The target is a YCII-related domain-containing protein from an unclassified Blastococcus, or possibly one domain of that protein. Its sequence is: MAHYAVIWQYTEDQQVLNDAKAAHGVYLRELVSRGKIREAGPWQDGSGALLIFDVGDETELKALLEEDPYTSQGVVRQEQIFPWKVVIGPLAP

The binder is a helical miniprotein of 88 residues, with this starting sequence: SFDAAEEELRRFVAASAAEAGVTDPEVIEAVFRIFSRVLKAEFERYPDASEAEVRRRQRITFRHARFAFVLVRDGDEEFRESLKLYPQ

Backbone model:
């Protein structure tokens, strides 16, 4: 199992974002229930998001990101993935 | 076509609501509209997608719609409130 930090930059097109938002929220809650996401949320200004994944590898991560309504509907303008080692905090071993 | 996919979604949403014991027609309609918007956007964004790819994306969307009723059934307050506050 490995942790990944995913950083998104959203489209500035508010209609695209608003049309996908509820479906995206359902998907993320499913991933939390499956233990795939530990934390997720938008920046306070709504321009993007941070998502913390706990998955087997980057291949699984990319498959999960591809199923997100935000990906398929063009909400995500830029995506950065950082393999991440949890050293301090509630998520630490 | 989008019209055919939307008709399938409506039947699937009705069946999924019944499976979850969700009977409020406003909730059922709200879930349908959330995922119908996803389908419409996908047809518009990927007009040249193969039948296999269209079906693959439909299966993903339908799975998400089913999970929405799990959230309703289990009393997820944030999701239930989002259904009520949908823009007019």
């Amino acid at each position: 199992m490995a942790h990944y930090a995913v950083i998104w930059q959203y489209t500035e097109d508010q209609q695209v974002l608003n049309d996908a938002k509820a479906a995206h929220g359902v998907y993320l809650r499913e991933l939390v229930s499956r233990g795939k996401i530990r934390e997720a949320g938008p920046w306070q200004d709504g321009s993007g998001a941070l998502l913390i994944f706990d998955v087997g590898d980057e291949t699984e991560l990319k498959a999960l990101l591809e199923e997100d309504p935000y990906t398929s509907q063009g909400v995500v303008r830029q995506e950065q993935i950082f393999p991440w080692k949890v050293v301090i905090g509630p998520l630490a071993p | 076509s989008f019209d055919a996919a939307e008709e399938e979604l409506r039947r699937f949403v009705a069946a999924s609501a019944a499976e979850a014991g969700v009977t409020d027609p406003e909730v059922i309609e709200a879930v349908f509209r959330i995922f119908s918007r996803v389908l419409k956007a996908e047809f518009e964004r990927y007009p040249d997608a193969s039948e296999a790819e269209v079906r693959r994306r439909q299966r993903i969307t339908f799975r998400h719609a089913r999970f929405a009723f799990v959230l309703v059934r289990d009393g997820d307050e944030e999701f239930r409130e989002s259904l009520k506050l949908y823009p007019q």

The site on the target is largely helical. One stretch presents D19, A22, A23, V26, Y27, R29 and E30, and another presents E66, E67, P69, T71, S72 and Q73. The binder faces them with its second, third and fourth helices and nearby loops. All structures and effects on binding described here are computed, and none is measured.

Each variant is made from the template, the best design so far, and compared with it. Mutated positions always belong to the binder, and the residues they contact belong to the target.

We begin with Y to F at position 46, R to E at 57 and E to Q at 78. Y46 hydrogen bonds to the backbone of S72, R57 grazes E66 and S72, and E78 forms a salt bridge with R29. With these mutations, the model says, the binder may well bind far less avidly. None of the new residues keeps a stable contact, the binder shifts, and its salt bridges to D19 and E66 disappear. Losing the charge opposite R29 and placing an acid near E66 are both plausible causes.

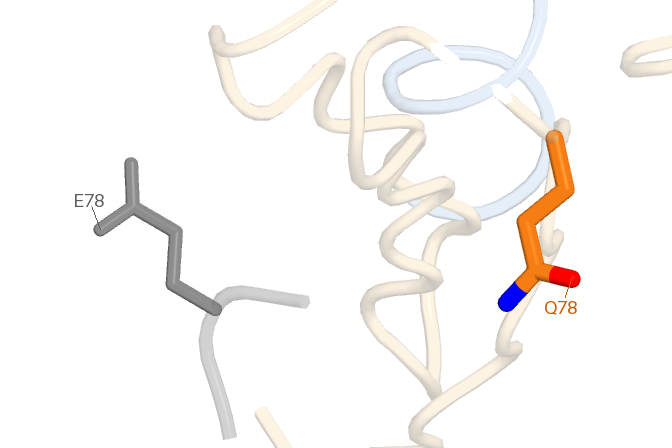
E to Q at position 78, with the old binder laid onto the new pose and no target residue near enough to draw; close-ups show old side chains in gray, new ones in orange and target residues in blue. Here and below, any dashes link polar atoms that lie close in one sampled model; some don't hold up in repeat predictions, and the text doesn't count them.

Next come Y to S at position 46, R to S at 57 and I to V at 60. The first two residues lie by S72, as before, and I60 rests against E67. Of the template and this variant, neither is predicted to be clearly the better binder, so the template stays. Both serines lose touch with the target, while V60 still meets E67. Y46 and R57 thus look dispensable here, which points to the acid at 57 or the loss of E78 in the previous variant.

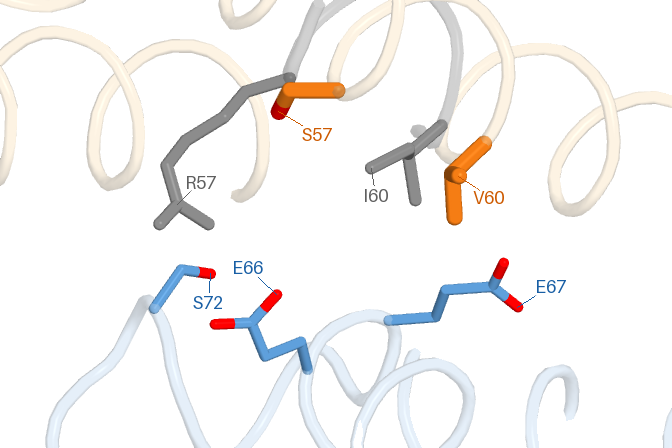
I to V at position 60 and R to S at 57, with the target's E66, E67 and S72.

Now consider R to K at position 37, H to L at 64 and F to I at 79. R37 pairs with D19, H64 touches Y27 and P69, and F79 touches V26. Versus the template, this variant is predicted to bind better, and it becomes the new template. K37 keeps the salt bridge, L64 adds V26 and E30 to its neighbours, and I79 adds G25 and R29. Aliphatic side chains probably fit around V26 more closely than flat rings do, though no single mutation can take the credit.

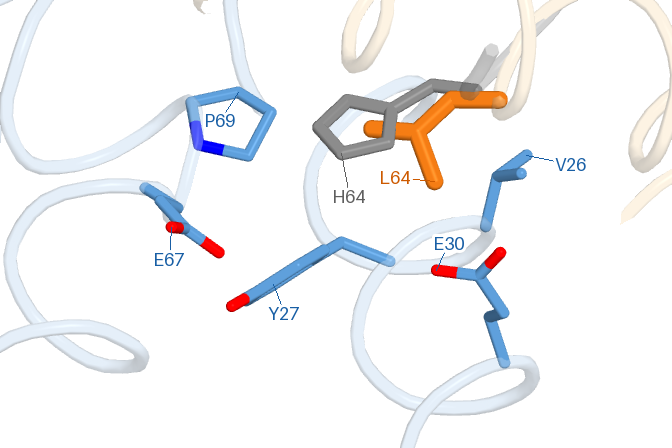
H to L at position 64, with the target's V26, Y27, E30, E67 and P69.

Take R to Q at position 45 and A to I at 68. R45 lies along T71 and S72, and A68 sits against V26. Our model suggests that the pair greatly hinders recognition of the target. Q45 only brushes S72, I68 still meets V26, and the binder's V38 leaves P69. Glutamine may be too short, or isoleucine too bulky for a space that alanine already fills.

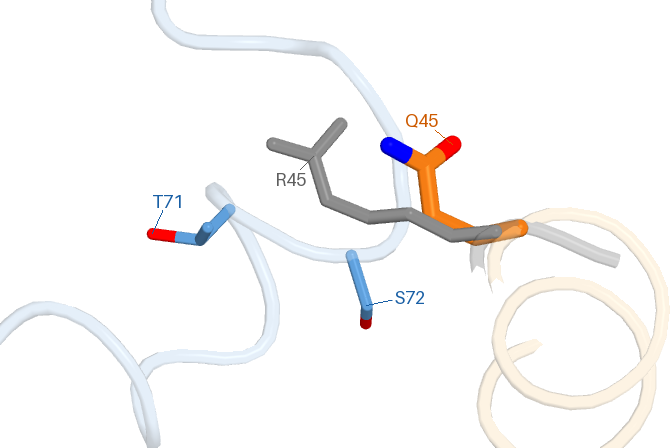
R to Q at position 45, with the target's T71 and S72.

Another variant has S to D at position 82 and Y to F at 86. S82 touches A22, and Y86 lies against D19 and hydrogen bonds to its backbone. With these mutations, the binder is expected to bind much as before, and neither is kept. D82 gains a salt bridge to K21, while F86 stays against D19 without the hydrogen bond. The two effects may cancel, or both may be small.

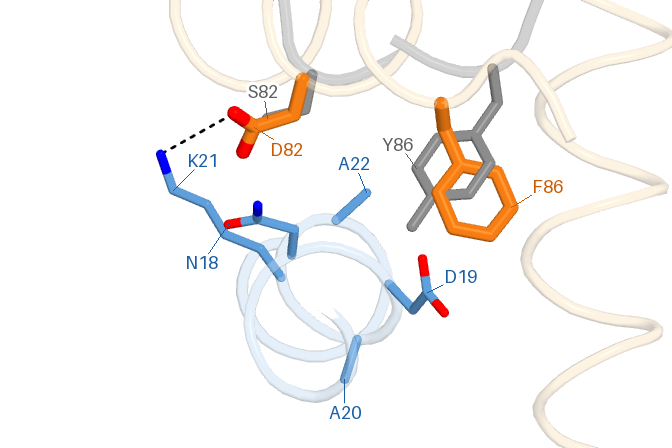
Y to F at position 86 and S to D at 82, with the target's residues N18 through A22.

Y to F at position 86 appears again, now with A to R at 15, where the alanine has no lasting target contact. The prediction favors neither variant nor template, so the template stands. R15 does not engage the target either, and F86 again loses the bond to D19. With no new salt bridge to compensate, this suggests that the tyrosine hydroxyl contributes little.

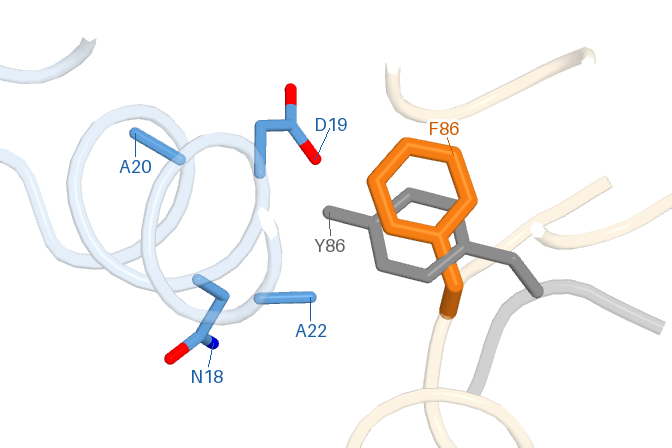
Y to F at position 86, with the target's N18, D19, A20 and A22.

We turn to E to R at position 44 and L to I at 83. Neither original residue has a persistent contact with the target. Versus the template, the variant binds better in the model, and both mutations are carried forward. The new residues also stay clear of the target, and the only added contact is the binder's K37 settling against D19. The contacts do not really explain this result.

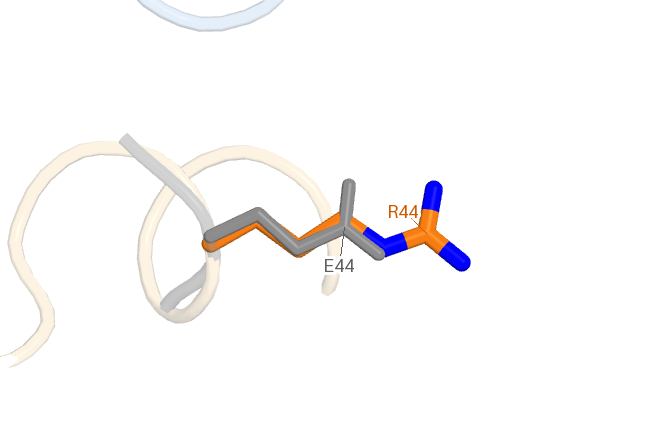
E to R at position 44, with no target residue near enough to draw.

The next mutations are K to R at position 37, L to R at 64 and P to I at 87. K37 pairs with D19, L64 nestles among V26, Y27, E30 and P69, and P87 is off the interface. Our model suggests that this set hinders recognition. R37 keeps its salt bridge and I87 remains out of contact. R64 forms salt bridges with E30 and E67 but gives up P69, and the binder's A68 leaves V26. The new ion pairs may not repay the cost of putting a charge in a partly hydrophobic spot.

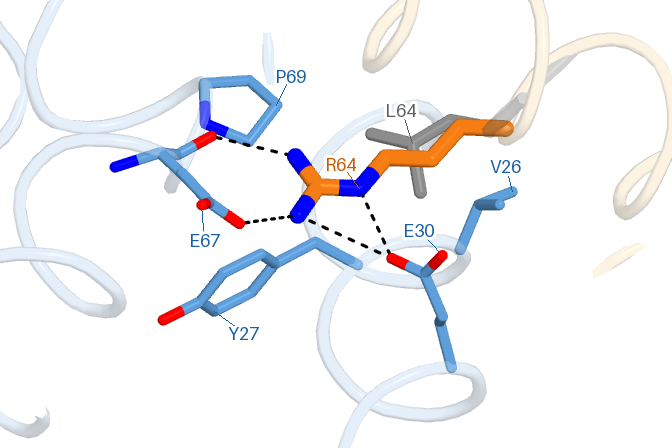
L to R at position 64, with the target's V26, Y27, E30, E67 and P69.

Compare L to I at position 64, in that same spot, combined with Y to R at 86, where the tyrosine contacts D19. With these mutations, the modelled binder may well bind just as avidly, and the template is unchanged. I64 retains V26, Y27 and P69 but not E30, while R86 makes no stable contact. Another aliphatic residue apparently serves at 64, and even the ring at 86 seems optional.

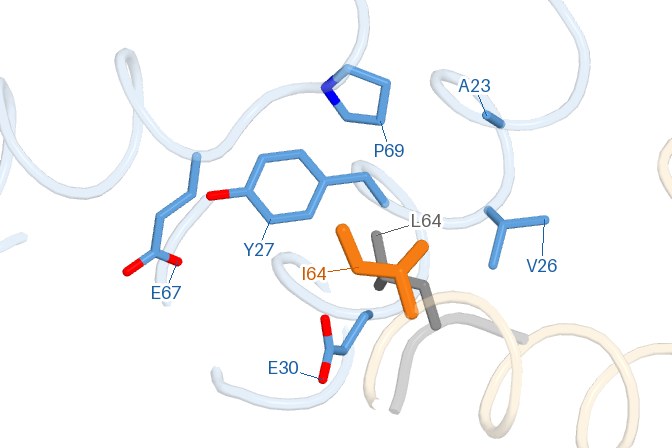
L to I at position 64, with the target's A23, V26, Y27, E30, E67 and P69.

Now take E to K at position 78 and I to L at 79. E78 pairs with R29, and I79 covers G25, V26 and R29. Of the two designs, the template is by far the better predicted binder. K78 hardly reaches R29, L79 keeps only V26, and contacts around S72 rearrange. Turning attraction to R29 into repulsion is a likely cause, although leucine's poorer coverage may add to it.

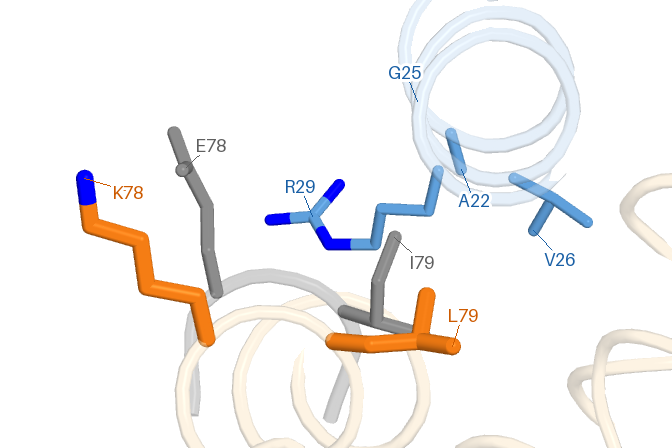
I to L at position 79 and E to K at 78, with the target's A22, G25, V26 and R29.

Consider R to V at position 56 and L to W at 71. R56 forms a salt bridge with E67, and L71 lies against V26 and R29. Versus the template, the variant is computed to bind far worse. V56 loses the target, W71 keeps R29 but not V26, and the binder's R57 lets go of E66. Tryptophan may be too large to fit beside V26, and the lost ion pairs could also matter.

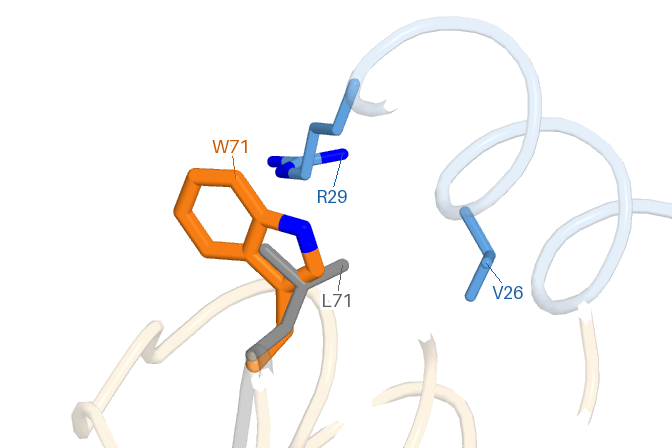
L to W at position 71, with the target's V26 and R29.

Then come A to Q at position 41, R to Q at 45 and Y to A at 86. A41 touches S72 and Q73, R45 lies on T71 and S72 and hydrogen bonds to the T71 backbone, and Y86 contacts D19. Our model suggests that these mutations hinder recognition. Q41 keeps only Q73, Q45 scarcely meets S72, and A86 is out of contact. Since position 86 has tolerated other changes, suspicion falls on 41 and 45, especially as both variants with Q45 have lost ground.

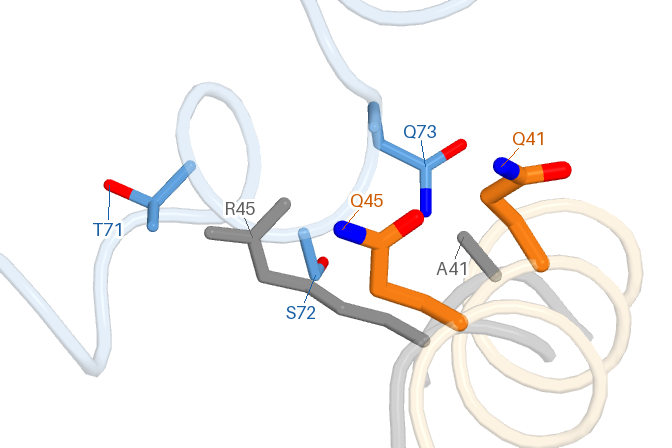
A to Q at position 41 and R to Q at 45, with the target's T71, S72 and Q73.

L to I at position 64, beside V26 and Y27, is next combined with E to P at 78, where the glutamate pairs with R29. With these mutations, the binder is expected to bind less avidly. I64 makes the same contacts as in its earlier variant, and P78 touches R29 without a salt bridge. Because I64 was tolerated before, proline is the likelier cause: it removes the charge and may also disturb the fourth helix.

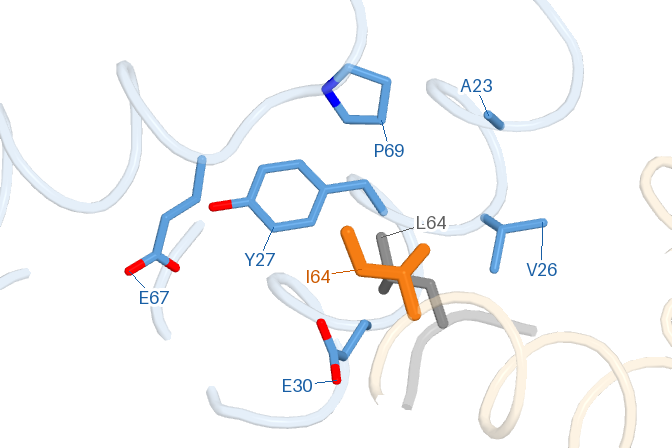
L to I at position 64, with the target's A23, V26, Y27, E30, E67 and P69.

Another set is Y to W at position 46, R to A at 63 and F to W at 67. In this template Y46 hydrogen bonds to E66, R63 pairs with E30 close to the like-charged R34, and F67 spans V26, R29 and E30. Between variant and template, the better predicted binder is the template. W46 rests on E66 and S72 without the hydrogen bond, A63 touches nothing, and W67 trades R29 for S33. The lost polar bonds may outweigh any relief of repulsion from R34, and the larger rings may fit less well.

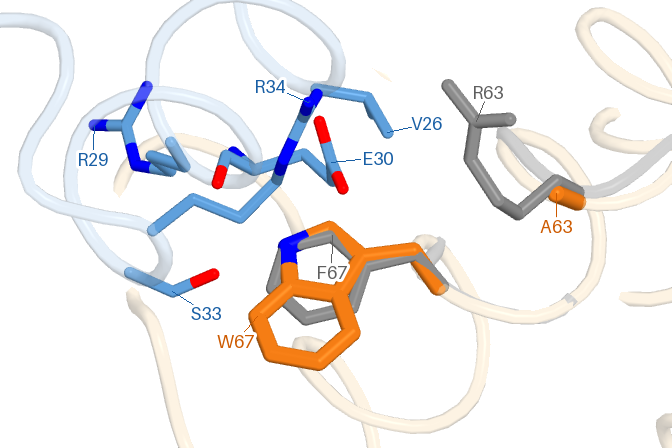
F to W at position 67 and R to A at 63, with the target's V26, R29, E30, S33 and R34.

Now restore three starting residues: K to R at position 37, L to H at 64 and I to F at 79. K37 pairs with D19, while L64 and I79 both contact V26 and its neighbours. Versus the template, this variant is predicted to bind worse. R37 touches D19 without a salt bridge, H64 keeps only Y27, and F79 only V26. This mirrors the earlier gain and again suggests that aliphatic residues cover this surface better.

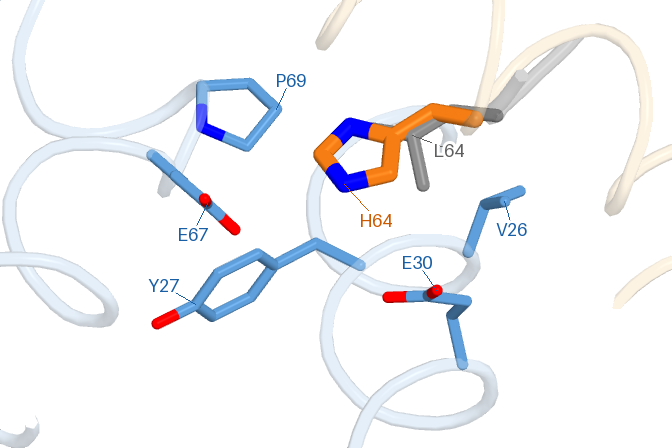
L to H at position 64, with the target's V26, Y27, E30, E67 and P69.

A related variant changes the same residues, facing D19 and the V26 patch, by K to R at position 37, L to R at 64 and I to F at 79. Our model suggests that it greatly hinders recognition. R37 holds D19 and F79 meets only V26. R64 pairs with E30 and E67, but loses V26 and P69 and approaches the positive R34. As this differs from the preceding variant only at 64, arginine appears to suit that position even less than histidine.

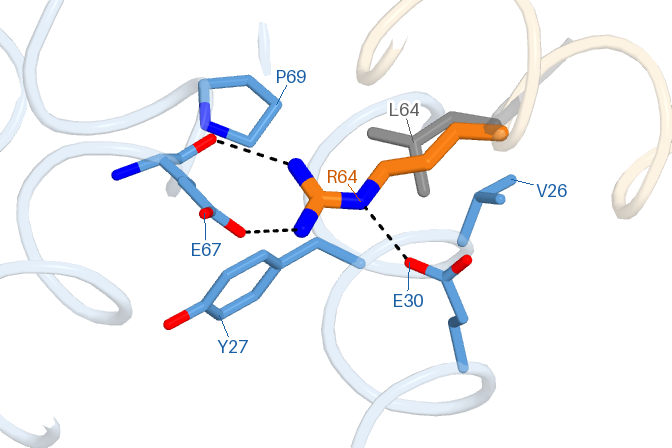
L to R at position 64, with the target's V26, Y27, E30, E67 and P69.

Take D to Q at position 76 and I to Y at 79. D76 forms a salt bridge with R29, and I79 lies over G25, V26 and R29. With these mutations, the binder may well bind less avidly, according to the model. Q76 loses the target, and Y79 only skims V26 and R29. The missing charge and an ill-fitting ring are both reasonable explanations.

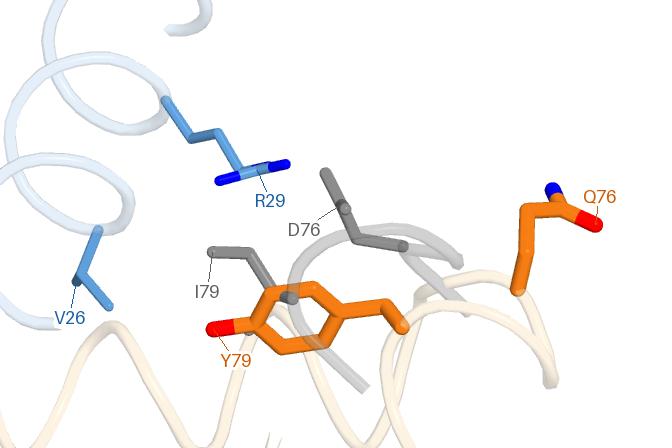
I to Y at position 79 and D to Q at 76, with the old binder laid onto the new pose and the target's V26 and R29.

The best design overall therefore carries R to K at position 37, E to R at 44, H to L at 64, F to I at 79 and L to I at 83. It is predicted to bind far better than the starting design, with a confidently modelled interface. Its sequence is: SFDAAEEELRRFVAASAAEAGVTDPEVIEAVFRIFSKVLKAEFRRYPDASEAEVRRRQRITFRLARFAFVLVRDGDEEIRESIKLYPQ

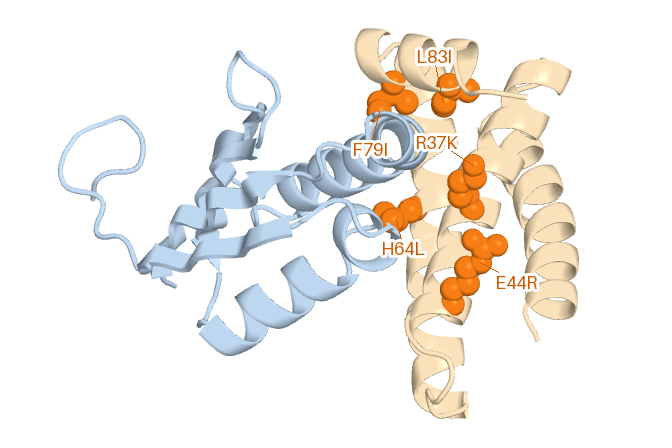
The final complex, with the target in pale blue, the binder in pale orange and side chains that differ from the start as orange spheres.

What does this target want from a binder? The predictions favor a close hydrophobic fit around its V26, supplied by the binder's F35, L64, F67, A68, L71 and I79. Leucine or isoleucine suits position 64, and isoleucine suits 79. Variants with arginine or histidine at 64, an aromatic ring or leucine at 79, or more bulk at 67, 68 or 71 all fall behind, though each also carries other mutations.

Around that core, the predictions favor complementary charges: acids at binder positions 76 and 78 for the target's R29, and bases at 37, 56 and 63 for its D19, E67 and E30. They also favor keeping a small residue at 41 and arginine at 45 against the target's T71 to Q73 stretch, and avoiding an acid at 57. Positions 82 and 86 look permissive, while R44 and I83 accompany a predicted gain for no clear structural reason. Above all, the predictions argue against removing the acids beside R29 or trading the fit around V26 for extra salt bridges.